Designing a minibinder against lipocalin 10

The target is lipocalin 10 from placental mammals, a member of a family known for its barrel-shaped fold.

Target sequence: MKLELALAIALVLAVGSWTQEFFPKEAHALNWGKFSGFWYIIAIATDIQGFLPTKDKRKLGASVVKVHRMGQLRVVIAFSRSQRCQSWEVTLRKNKKKPVFRNTLKGVKAFHVLSTDYSYGLIYLRLGHAGISHKSLLLLNRQNVSSFLSLREFLDTSEILQLSKQAVILPKDASCAHTILP

The starting binder has 66 residues arranged in four helices: GIDYEKVAEELKKHTMSPEKLRELLKLMDEQRVLDHLMHVKNKVKDPEMKKLYIEIIREELERFEQ

In silico complex, binder last:
Amino acid sequence: MKLELALAIALVLAVGSWTQEFFPKEAHALNWGKFSGFWYIIAIATDIQGFLPTKDKRKLGASVVKVHRMGQLRVVIAFSRSQRCQSWEVTLRKNKKKPVFRNTLKGVKAFHVLSTDYSYGLIYLRLGHAGISHKSLLLLNRQNVSSFLSLREFLDTSEILQLSKQAVILPKDASCAHTILP
Amino acid sequence: GIDYEKVAEELKKHTMSPEKLRELLKLMDEQRVLDHLMHVKNKVKDPEMKKLYIEIIREELERFEQ
């Protein structure tokens, strides 16, 4: 699993993100019903400058994923930013050629589930408008815990994506995350 | 199911070297570092891997002293 994930990510970077045969089979044949629901965001690596507050003000993030209809996901994401908990909601539509969801009007160029066993998830986002594009990697978990294995996969993937210097593991303060509990 | 001897061998590699593991721990607040210490002490059965992880985590916990 780990080696196949690393190879799949390397191939995506080398060939592009639209070739489905290069992703691990689990990510390729993802069950969106099982992936739906509430997730804590344990860790983030992003090249969006100023996204997170200073270290002493950081809190756990969260996301709710729902199947809206065939080929569409509704995603809510919450993070503590600008001295308050902020949340965003976006409806994503599936790309015709690959298992990529997007909403270019809302600045979501790509939403990829790189790896999951439905208890954790590794999400790659490309965000921005026009020619501006930012990369973000999220580590999701059903529980407010972490493991060396999932954190290692997050860190390894951050290095492959050239985000390792921006990698942050969020503290256990779930006060913002719980504002979006279903 | 985790082969902890293979995890210990992976810690010798550049992706999970002692330095990379310390870098990961430096990203954590004290509570998360303590959670990982308790996990290692309670759940890791391989004596060599347990000793290695505890050593690294204990050194990193010094960061929170005063």

The site lies mostly toward the target's C-terminus, where a helix and its flanking loops present both hydrophobic and charged side chains. All structures here are computed, so every effect on binding is a prediction rather than a measurement.

Each candidate is built from the template, the best design so far, and judged against it. Substitutions are always in the binder, and target residues are marked as such. The first template is the starting binder, which cannot be placed reliably on the target.

Q: Are isoleucine in place of Leu25 and serine in place of His36 likely to make the binder stickier?

A: No, it is predicted to be less sticky. The substitutions fall in helices 2 and 3, but neither design docks convincingly, so contacts cannot explain the decline.

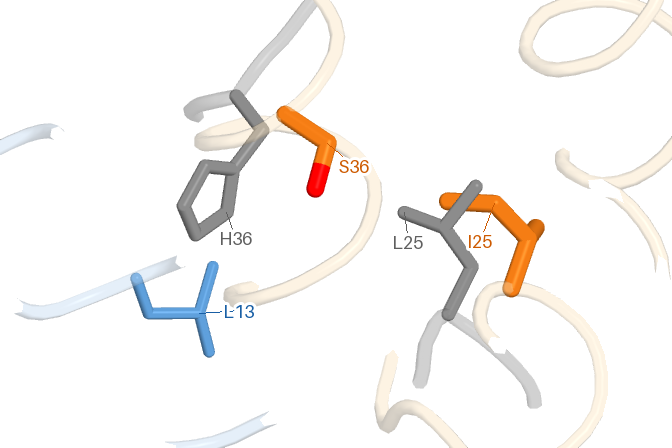
Serine in place of His36 and isoleucine in place of Leu25, with the old binder overlaid on the new pose, old side chains gray, new ones orange and target Leu13 blue. Throughout, dashed lines are the polar contacts of just the one model drawn; the discussion ignores those that don't recur across predictions.

Q: How does a candidate with isoleucine in place of Asp29 and tyrosine in place of Arg32 compare?

A: It probably underperforms the template. A loop and helix 3 each give up a charge, but the placement stays uncertain and the cause is unclear.

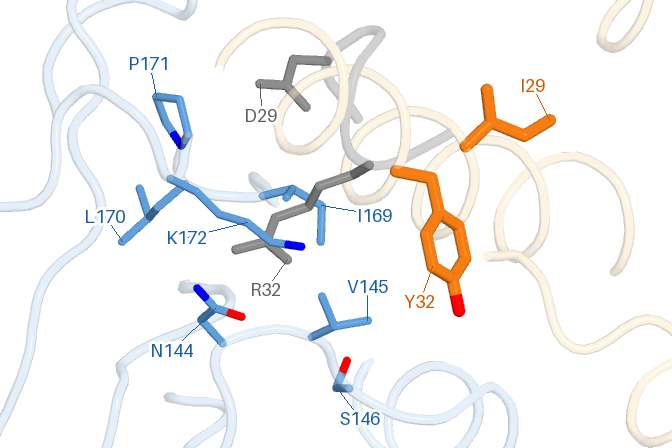
Tyrosine in place of Arg32 and isoleucine in place of Asp29, with target Asn144 to Ser146 and Ile169 to Lys172.

Q: In which direction does isoleucine in place of Leu27 push binding?

A: Downward, in the prediction. This helix 2 side chain now branches closer to the backbone, which helices tolerate less well, though there are no dependable contacts to compare.

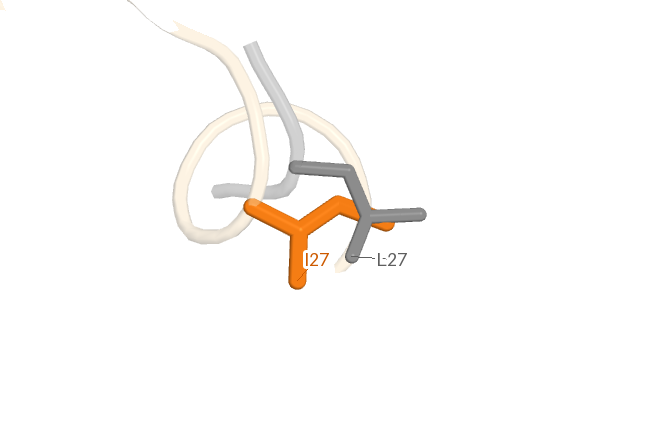
Isoleucine in place of Leu27, with the old binder overlaid on the new pose and no target residue near enough to draw.

Q: Is glutamine in place of His36 likely to make the binder stickier?

A: Yes, it is predicted to be stickier. The binder now settles into a definite position. From helix 3, Gln36 hydrogen-bonds to target Ser146, including its backbone, and rests against target Phe148. A flexible amide may reach these partners better than a rigid ring or the short serine tried earlier. This candidate becomes the template.

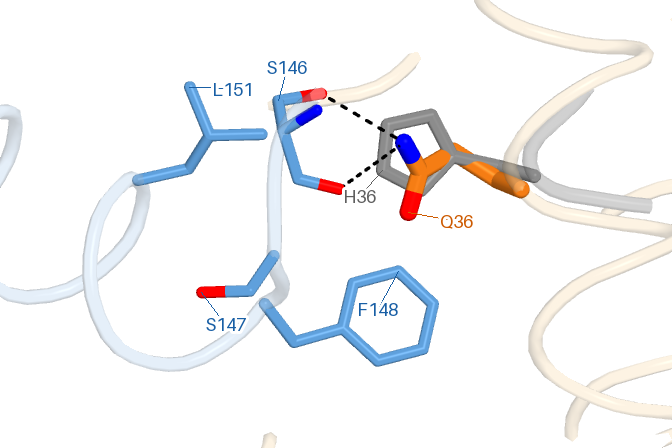
Glutamine in place of His36, with target Ser146, Ser147, Phe148 and Leu151.

Q: How does isoleucine in place of Leu21 compare with the template?

A: It probably underperforms. Leu21 in helix 2 lies against target Phe148, whereas the candidate has no reliable placement. The two side chains are equally large and similarly greasy, which suggests that shape matters beside this ring.

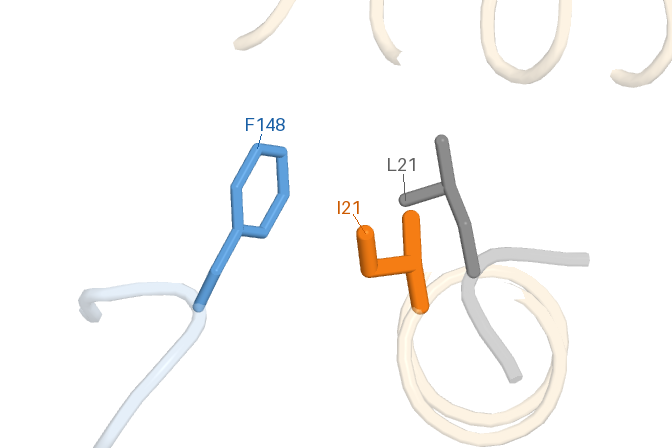
Isoleucine in place of Leu21, overlaid on the earlier pose, with target Phe148.

Q: Which way do lysine in place of Tyr4 and tyrosine in place of Leu24 push binding?

A: The prediction moves downward. Tyr4 in helix 1 touches target Glu21 to Pro24 and hydrogen-bonds to the backbone there, while lysine finds no lasting partner. In helix 2, Tyr24 keeps leucine's contacts with target Leu151 and Leu155. However, the binder shifts, pulling His14 and Met16 off target Arg152 and Glu23 off target Leu155. Either substitution could be responsible.

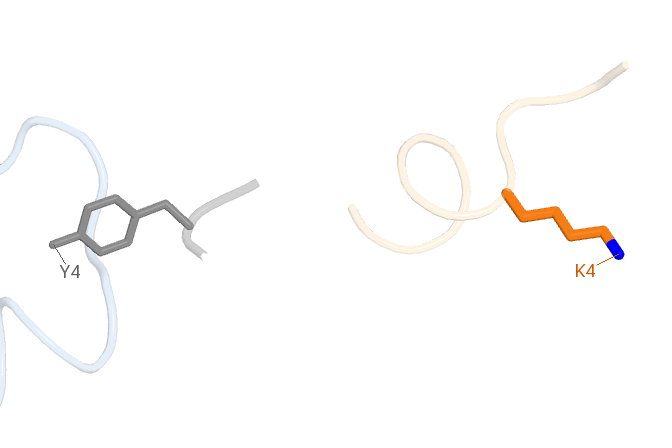
Lysine in place of Tyr4, with the old binder overlaid on the new pose and no target residue near enough to draw.

Q: Are valine in place of Ala8 and arginine in place of Ile57 likely to make the binder stickier?

A: No, it is predicted to be far less sticky. Ala8 in helix 1 has no regular partner, and Ile57 in helix 4 only grazes target Phe148, yet the docking becomes unreliable. Such sparse contacts explain little, and the substitutions may instead disturb the binder's own fold.

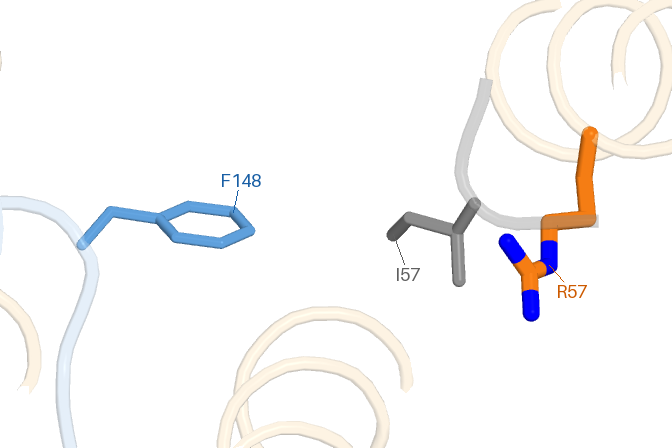
Arginine in place of Ile57, overlaid on the earlier pose, with target Phe148.

Q: How does isoleucine in place of Leu27 compare now that the template carries Gln36?

A: It probably underperforms the template. Leu27 sits against target Ile169, and with isoleucine the binder loses its clear position. Moving the branch plausibly spoils a close hydrophobic fit.

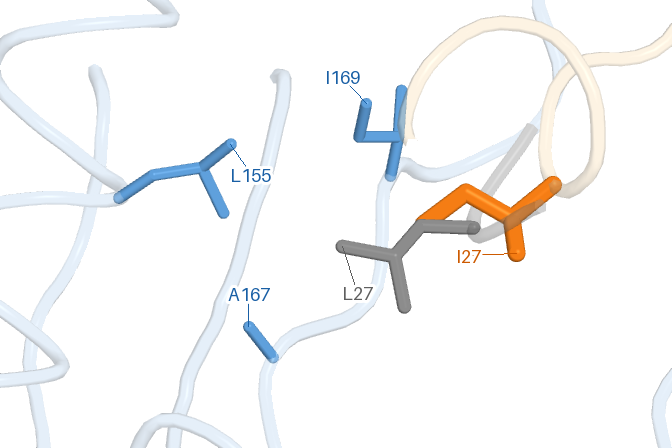
Isoleucine in place of Leu27, with target Leu155, Ala167 and Ile169.

Q: In which direction does tyrosine in place of Leu27 push binding?

A: Sharply downward, as modeled. Leucine's contact with target Ile169 gives way to an uncertain placement. A bulky ring may fit poorly here, and together with the isoleucine result this suggests a spot that is particular about shape.

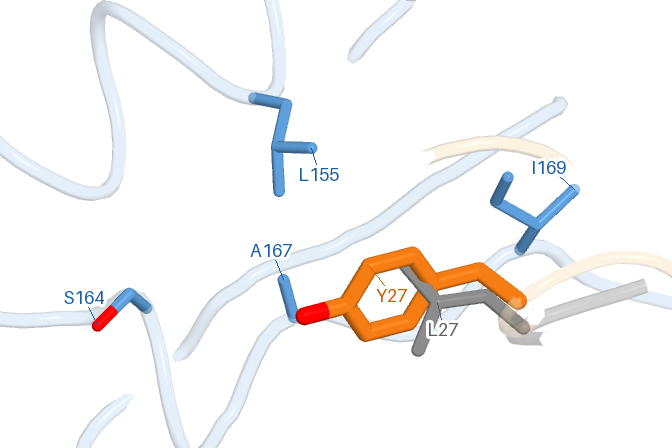
Tyrosine in place of Leu27, overlaid on the earlier pose, with target Leu155, Ser164, Ala167 and Ile169.

Q: Are glutamine in place of Arg32 and asparagine in place of Arg63 likely to make the binder stickier?

A: No, it is predicted to be much less sticky. Arg32 lies against target Ile42, Leu170 and Lys172, and hydrogen-bonds to target Asn144 and the backbone of target Leu170. The candidate has no settled position. Glutamine lacks arginine's reach and offers fewer donors, so it is the likelier cause, especially as Arg63 in helix 4 has no steady partner. The two are not tested separately.

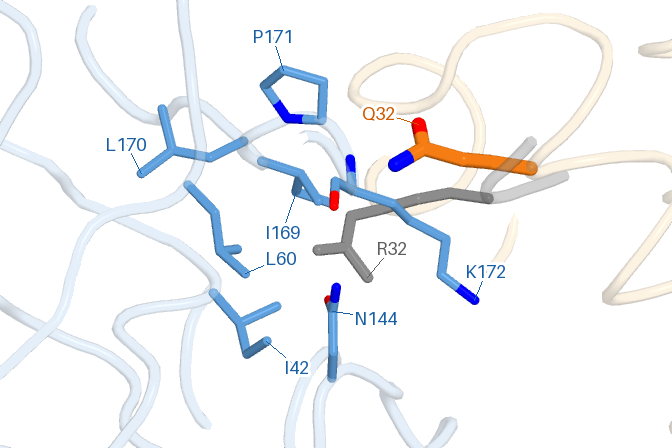
Glutamine in place of Arg32, overlaid on the earlier pose, with target Ile42, Leu60, Asn144 and Ile169 to Lys172.

Q: How does a candidate with arginine in place of His14 and phenylalanine in place of Glu23 compare?

A: It probably falls far below the template. His14 in helix 1 touches target Arg152 and hydrogen-bonds to it through its own backbone. Glu23 in helix 2 touches target Leu155, close to the like-charged target Glu159. After the substitutions, no placement is trustworthy. The new arginine may repel target Arg152, or phenylalanine may suit a charged neighborhood poorly.

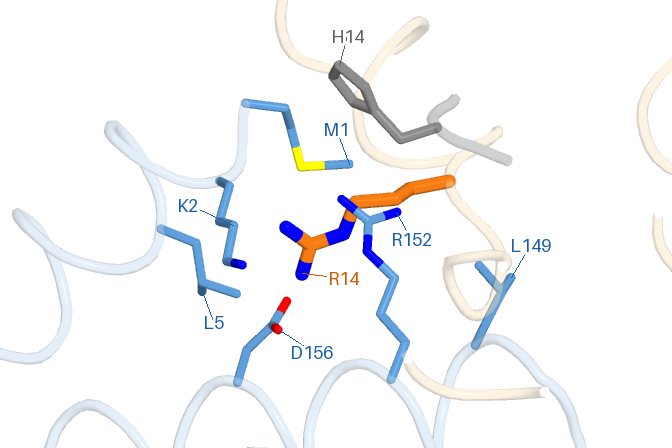
Arginine in place of His14, overlaid on the earlier pose, with target residues including Leu149, Arg152 and Asp156.

Q: Which way do aspartate in place of Glu10 and histidine in place of Leu21 push binding?

A: Steeply downward, in the prediction. Glu10 in helix 1 has no persistent contact, Leu21 meets target Phe148, and the candidate fails to dock clearly. A polar ring may replace leucine poorly, consistent with the shape preference seen with isoleucine, though aspartate could contribute.

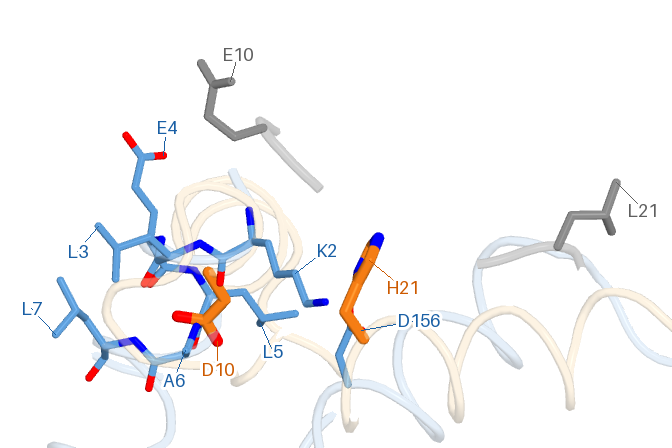
Aspartate in place of Glu10 and histidine in place of Leu21, overlaid on the earlier pose, with target Lys2 to Leu7 and Asp156.

Q: Are lysine in place of Glu23 and tyrosine in place of His39 likely to make the binder stickier?

A: Yes, it is predicted to be far stickier. Lys23 keeps the contact with target Leu155 and forms a salt bridge with target Glu159, where glutamate faced its own charge. In helix 3, Tyr39 retains histidine's contact with target Phe148 and extends to target Ser147. Charge pairing and a larger aromatic surface may both help, but their shares are unknown.

The binder also shifts. Met28 reaches target Leu151 and His14 gains a hydrogen bond to target Arg152, although Arg32 now lies near the like charge of target Lys172. Gln36 leaves target Phe148, and Tyr4 loses its hydrogen bond to the backbone of target Phe22. This candidate becomes the template.

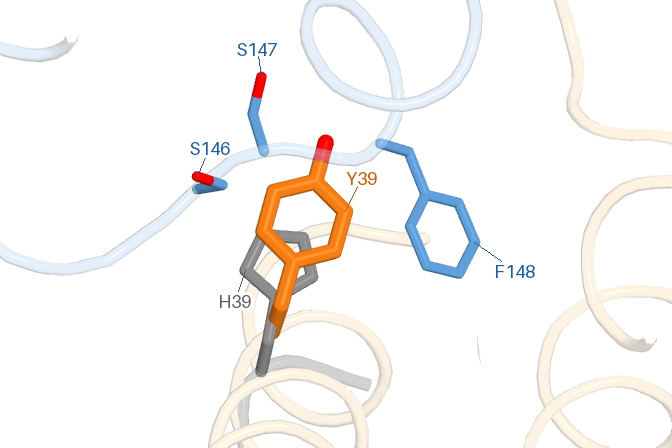
Tyrosine in place of His39, with target Ser146, Ser147 and Phe148.

Q: How does a candidate with asparagine in place of Met16 and phenylalanine in place of Leu27 compare?

A: It probably underperforms the template by a wide margin. Met16, in a loop, lies against target Phe148 and Arg152, while Leu27 meets target Ile169. The candidate cannot be positioned with confidence. Short, polar asparagine may fail to cover methionine's patch, and phenylalanine may fit as poorly as tyrosine seems to.

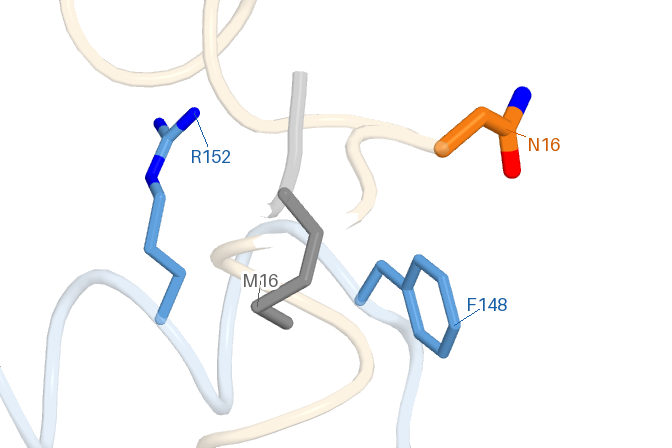
Asparagine in place of Met16, overlaid on the earlier pose, with target Phe148 and Arg152.

Q: In which direction do tyrosine in place of Glu5 and aspartate in place of Glu10 push binding?

A: Nowhere; predicted binding stays about level. Glu5 in helix 1 has no steady partner, whereas Tyr5 touches target Phe23, Glu26, His112 and Leu114 and hydrogen-bonds to that histidine. Asp10 drops glutamate's contact with target Met1. As the binder shifts, Tyr4 reaches target Ile160, Ala8 reaches target Leu114, and the Leu11 backbone bonds to target Arg152. Meanwhile, His14 leaves target Arg152 and Met28 leaves target Leu151. Gains and losses appear to cancel, and the template stays.

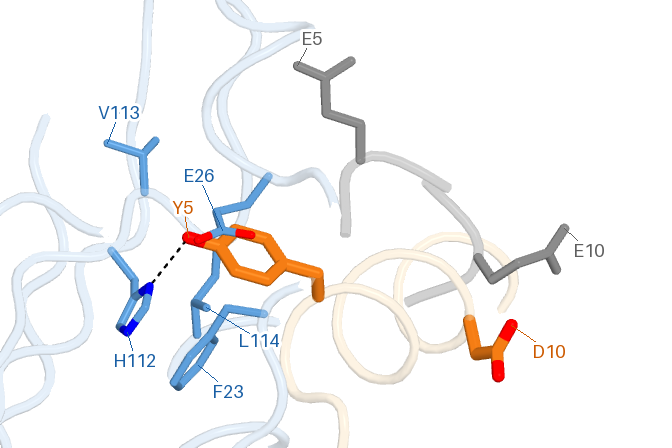
Tyrosine in place of Glu5 and aspartate in place of Glu10, with the old binder overlaid on the new pose, and target Phe23, Glu26 and His112 to Leu114.

Q: Are glutamate in place of Lys13 and lysine in place of Glu55 likely to make the binder stickier?

A: Yes, it is predicted to be stickier. Lys13 in helix 1 has no lasting contact, but Glu13 rests against target Leu149 and bonds to it backbone to backbone. Position 55 in helix 4 has no steady partner before or after. With the binder shifted, the Lys12 backbone bonds to target Arg152 and Tyr39 bonds to the backbone of target Phe148. His14 leaves target Arg152, and Lys20 loses its salt bridge with target Glu159. Since any residue has a backbone, the benefit may come from repositioning rather than from glutamate's charge, and neither substitution is isolated. This candidate becomes the template.

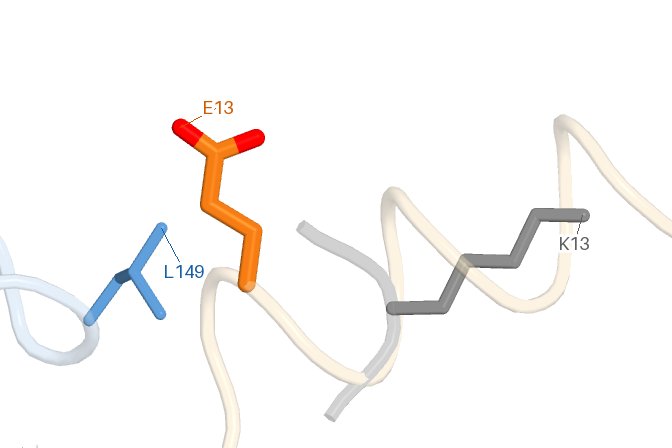
Glutamate in place of Lys13, with the old binder overlaid on the new pose, and target Leu149.

That candidate is the best overall, carrying Glu13, Lys23, Gln36, Tyr39 and Lys55. It is predicted to bind far better than the start, with a confidently modeled interface.

Final sequence: GIDYEKVAEELKEHTMSPEKLRKLLKLMDEQRVLDQLMYVKNKVKDPEMKKLYIKIIREELERFEQ

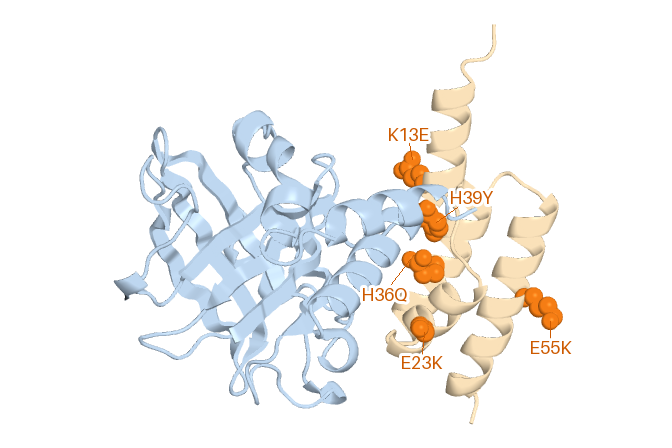
The final complex, with the target pale blue, the binder pale orange and side chains that differ from the start as orange spheres.

What the predictions favor is a well-fitted hydrophobic center with polar partners around it. The binder's Met16, Leu21, Tyr39, Val40 and Tyr53 gather around target Phe148, while Leu24, Leu27 and Met28 cover target Leu151, Leu155 and Ile169. Leucine is preferred at binder positions 21 and 27. Gln36 is favored for first settling the binder, although it is not among the final contacts.

At the edges, the models favor positive side chains facing the target's acids, with Lys20 at target Asp156 and Lys23 at target Glu159. The binder's Asp35 pairs with target Lys172, its Lys12 and Thr15 backbones bond to target Arg152, and the long Arg32 bonds to target Asn144 and the backbone of target Leu170 and Pro171.

The predictions argue against isoleucine at binder positions 21 and 27, and against aromatic rings at 27. Less firmly, because the evidence comes from paired substitutions, they discourage shortening Met16 or Arg32, putting arginine at 14 or 57, and leaving an acid at 23.